The target is chymotrypsin BII from Penaeus vannamei.

Target sequence: IVGGVEATPHSWPHQAALFIDDMYFCGGSLISSEWVLTAAHCMDGAGFVEVVLGAHNIRQNEASQVSITSTDFFTHENWNSWLLTNDIALIKLPSPVSLNSNIKTVKLPSSDVAVGTTVTPTGWGRPLDSAGGISDVLRQVDVPIMTNDDCDAVYGIVGNGVVCIDSEGGKGTCNGDSGGPLNLNGMTYGITSFGSSAGCEVGYPDAFTRVYYYLDWIEQKTGVTP

Starting minibinder sequence: MTEEEMKRRVMEILNQFERKFDIEGVAYLNGYVIILRPNPDNPNPAAPLKFVKIPAEEVVEMTVDELIEATKRLQREQ

Every structure and every effect on binding described here was predicted by computation, and none was measured.

The first mutant carried P45N, in a binder loop where proline lay against target G195, S196 and S197 and hydrogen-bonded through its backbone to N175. The change was predicted to be affinity-neutral. Asparagine added hydrogen bonds to the target backbone at G195 and S196, but these may only have offset the loss of proline's rigidity. The starting design remained the current lead.

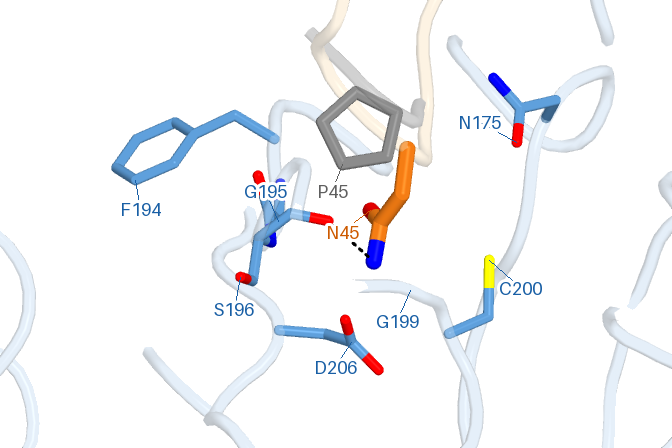
P45N, with the old side chain in gray, the new one in orange, and target residues including N175, G195 and S196 in blue. Only one of the repeated predictions is pictured each time, with dashes for its possible hydrogen bonds; only those that persist from model to model count as bonds in the text.

A46R replaced a loop alanine that touched target F194 and made a backbone hydrogen bond to S178. The mutant's predicted grip was far tighter than before. Arginine formed a salt bridge with target D206, hydrogen-bonded to the backbone of T173 and lay along C174 and G195, probably making use of a pocket that alanine had left largely empty. This mutant became the current lead.

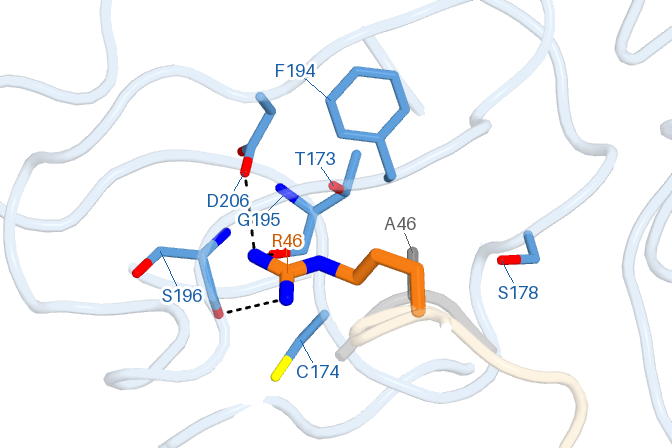
A46R among target T173, C174, S178, F194 and D206.

N44Y changed a loop asparagine that rested against target L84. The computed verdict was strongly destabilizing for binding. Tyrosine kept that contact and hydrogen-bonded to target S81, but binder P45 lost its backbone bond to target N175. The bulky ring may have shifted the loop, and the change was dropped.

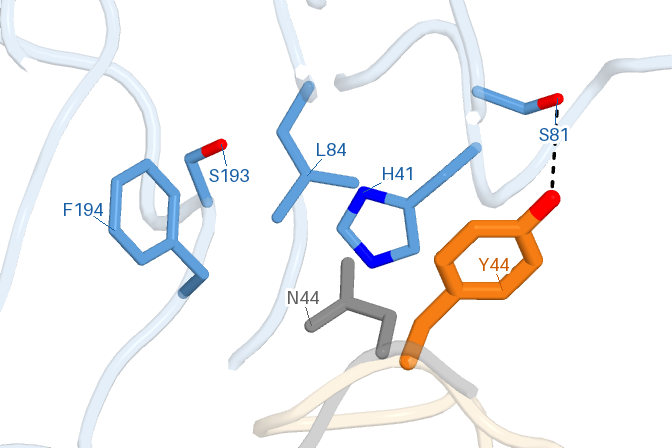
N44Y with target H41, S81 and L84.

P48V altered a loop proline nestled against target Y24, C26, H41 and C42. Modelled binding strength was lower than for the current lead. Valine no longer touched target H41, and binder R46 lost its backbone bond to that histidine. Proline was kept, its ring perhaps holding the loop in a shape suited to this surface.

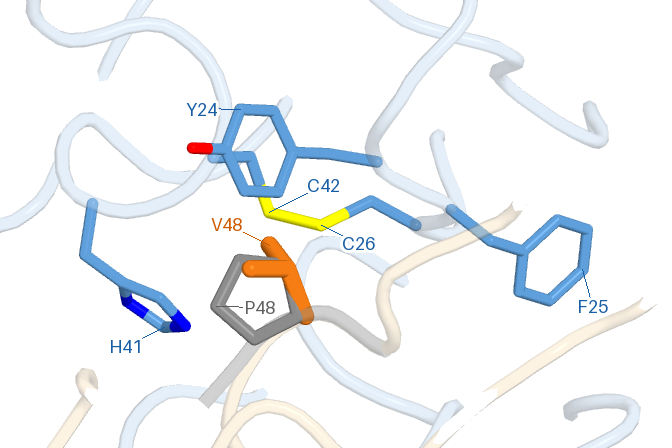
P48V beside target Y24, C26, H41 and C42.

Y28K fell in the binder's first strand, where tyrosine touched target Q60 and N61 and paired its backbone with I58. Given this change, the binder was expected to bind about as well as before. Lysine preserved the pairing and touched target R59 and Q60, while binder M11, N15 and V26 lost contacts with R59. The gains and losses may have cancelled, and the change was not adopted.

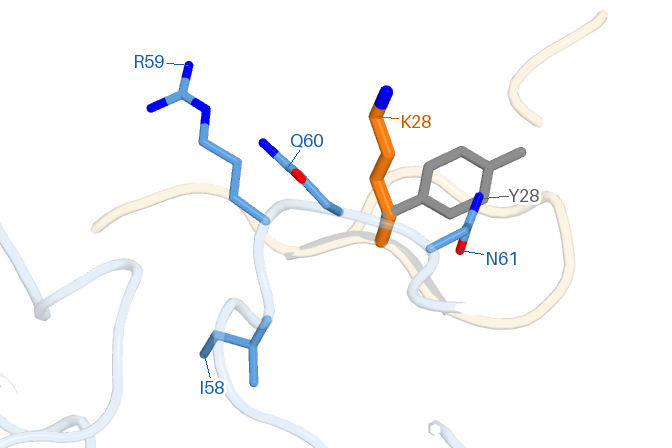
Y28K with target I58, R59, Q60 and N61.

Y28F removed only the hydroxyl from that same tyrosine beside target Q60 and N61. The prediction marked it as affinity-enhancing. Phenylalanine kept the backbone bond to target I58 and settled against R59. An uncharged ring may suit the flank of that arginine better than lysine does, though the contacts did not clearly explain its advantage over tyrosine. Y28F joined A46R in the current lead.

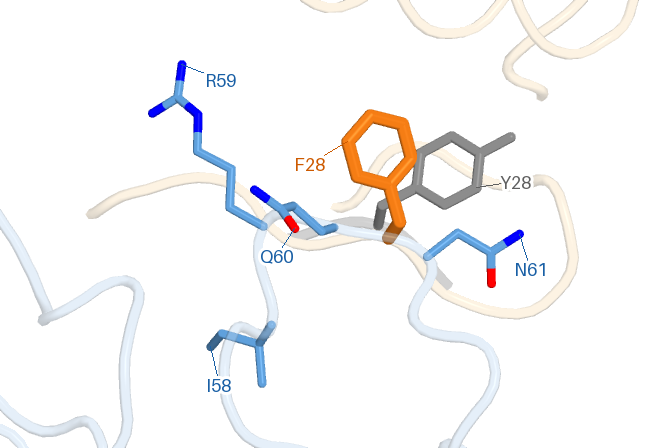
Y28F with target I58, R59, Q60 and N61.

L29K replaced the neighbouring leucine, which leaned on target F19 and E50. The predicted grip was far looser than before. The mutant could not be placed reliably on the target, so its contacts were unknown. Possibly a charge was poorly tolerated against the ring of target F19, even with acidic E50 nearby. Leucine stayed.

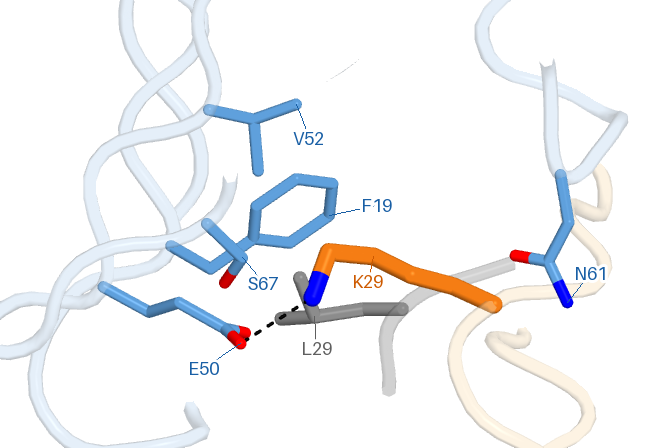
L29K with target F19, E50 and V52.

The next mutant combined R46N and K50R. Binder R46 had held the salt bridge to target D206, while K50, in the binder's third strand, had touched target M23 and Y24. The pair was predicted to be strongly destabilizing for binding. Asparagine bonded to the backbone of target F194 but gave up D206, T173 and C174, and the new arginine kept only M23. Emptying the pocket was a plausible cause, but the two effects could not be separated. Neither change was kept.

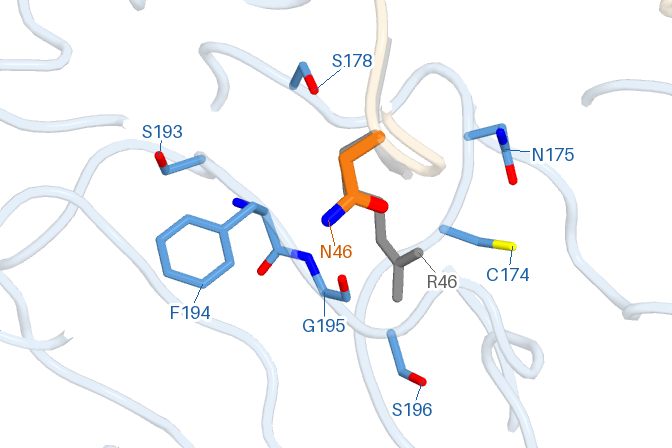
R46N among target C174, S178, F194 and G195.

P48K returned to the binder proline lying against target Y24, C26, H41 and C42. Computed binding strength fell far below that of the current lead. Lysine hydrogen-bonded to the backbones of target H41 and C42, yet binder R46 again lost its bond to H41. As with valine, the loop probably missed the shape imposed by proline, which was retained.

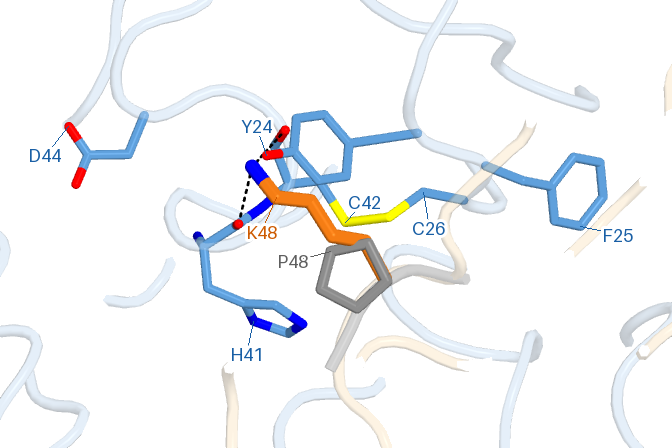
P48K beside target Y24, C26, H41 and C42.

N15D changed an asparagine in the binder's first helix that hydrogen-bonded to target R59. With this change, the binder was expected to bind much as before. Aspartate turned the hydrogen bond into a salt bridge, which perhaps added little because binder E18 already paired with that arginine. The current lead stood.

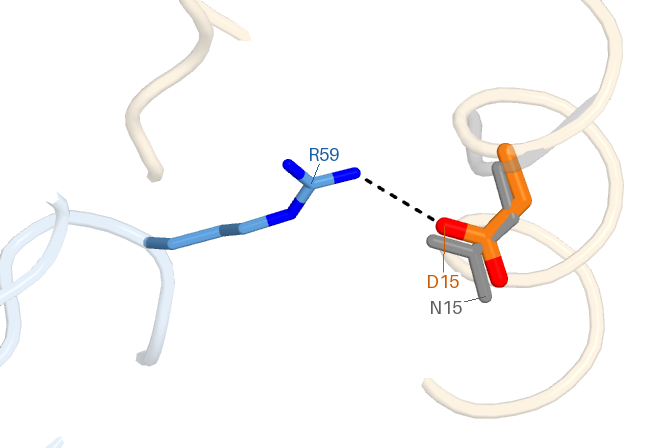
N15D with target R59.

P45T and Q78Y were tried together. Binder P45 had lain along target G195 to S197 and bonded to N175, while the binder's terminal Q78 had touched target M23 and bonded to the backbone of D22. The pair was predicted to be strongly affinity-reducing. Threonine bonded to target N175 and S196, and tyrosine kept only M23. Binder R46 and P48 lost contacts with target H41 and C42 respectively, suggesting a displaced loop, though neither change could be blamed alone. Both were discarded.

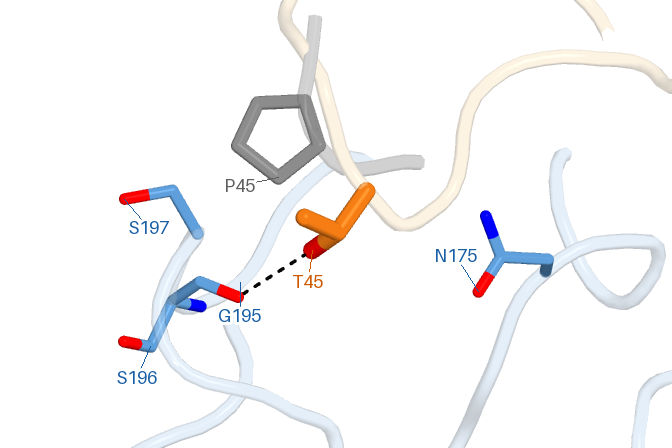
P45T with target N175, G195, S196 and S197.

R46P and A47G changed adjacent loop residues. The arginine had reached target T173, C174 and D206, whereas the alanine had no lasting contact with the target. The modelled grip was slightly tighter than before. The salt bridge disappeared, but proline fitted against target D177, S178 and T192 to F194, and both new residues made backbone hydrogen bonds with G176 and S178. A rigid proline beside a small, flexible glycine may have seated the backbone closely enough to make up for the arginine. Neither change could be credited alone, and both entered the current lead.

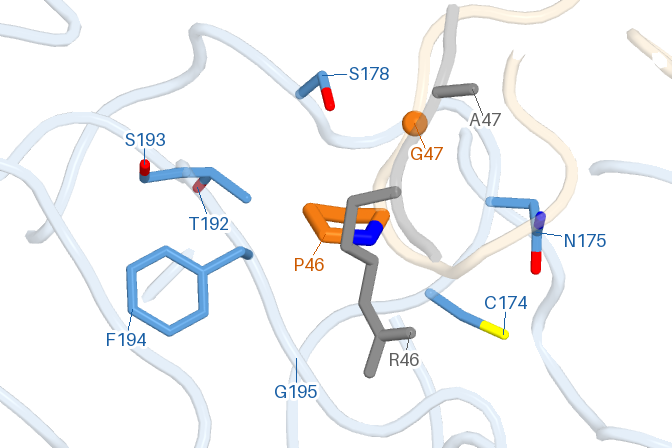
R46P and A47G among target S178, T192, S193 and F194.

L36M replaced a leucine in the binder's second strand that touched target F25 and I134. The computed verdict was neutral for binding. Methionine touched the same residues, suggesting that either hydrophobic side chain could cover this patch. Leucine was kept.

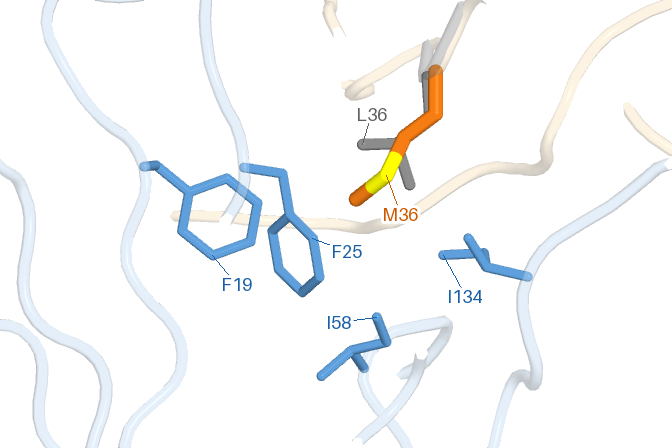
L36M with target F19, F25, I58 and I134.

F51M changed a third-strand phenylalanine that sat among target F19, D22, M23 and Y24 and paired its backbone with M23. Predicted binding strength was far lower than for the current lead. Methionine kept all those partners, although some contacts shifted elsewhere, with binder P48 losing target C26. The local contacts did not explain the drop, but a flat ring may fill this aromatic site better than a flexible chain. Phenylalanine stayed.

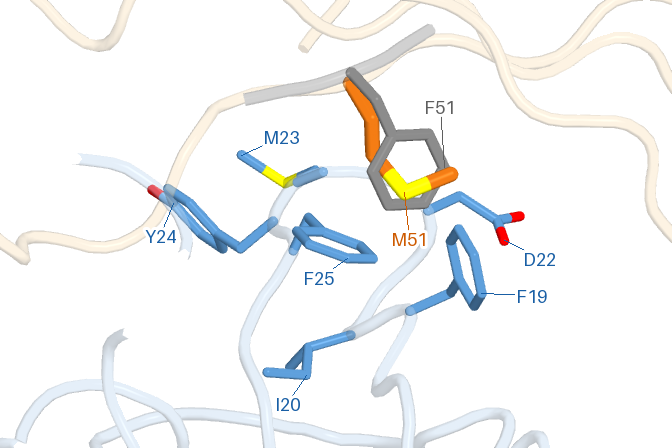
F51M among target F19, D22, M23 and Y24.

V26D replaced a first-strand valine that only grazed target I58, R59 and D136. Given this change, the binder was expected to bind less well. Aspartate formed a salt bridge with target R59, but binder E24 lost both its salt bridge to target R126 and its backbone bond to I134, pairing with G133 instead. The new attraction may have pulled the strand out of place, and the change was not adopted.

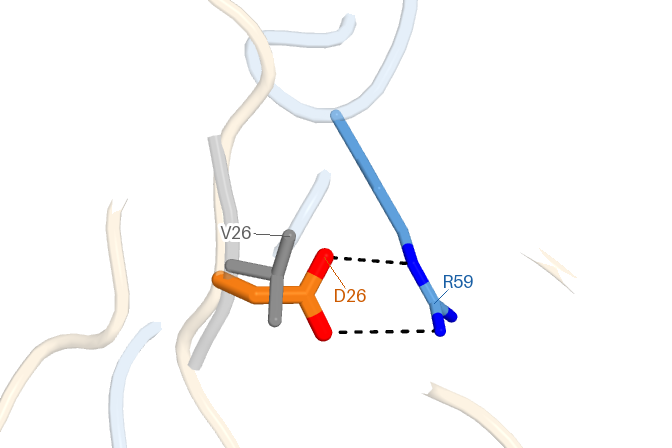
V26D with target R59.

The best design overall carried Y28F, A46P (by way of arginine) and A47G. It was predicted to bind far better than the starting design, with moderate confidence in the modelled interface.

Final sequence: MTEEEMKRRVMEILNQFERKFDIEGVAFLNGYVIILRPNPDNPNPPGPLKFVKIPAEEVVEMTVDELIEATKRLQREQ

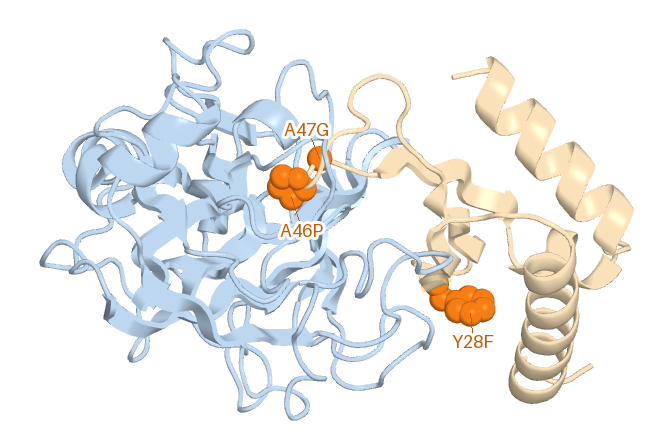
The whole final complex, with the target in pale blue, the binder in pale orange and the side chains that differ from the start as orange spheres.

Against this target, the predictions favored a binder loop that fitted closely around target S178 and F194. Arginine at binder position 46, reaching target D206, gave the largest gain, and proline there with glycine at 47, bonding through the backbone, did slightly better still. Elsewhere in that loop they preferred proline at 48 to valine or lysine, and asparagine at 44 to bulky tyrosine.

Along the binder's strands, they favored nonpolar side chains: phenylalanine at 28 beside target R59, leucine at 29 and phenylalanine at 51 around target F19, and leucine or methionine at 36 against target F25 and I134. They argued against lysine at binder position 29, methionine at 51 and aspartate at 26. Extra salt bridges to target R59 brought no predicted benefit, and new polar contacts were generally a poor trade where they disturbed the existing fit of the loop or strands.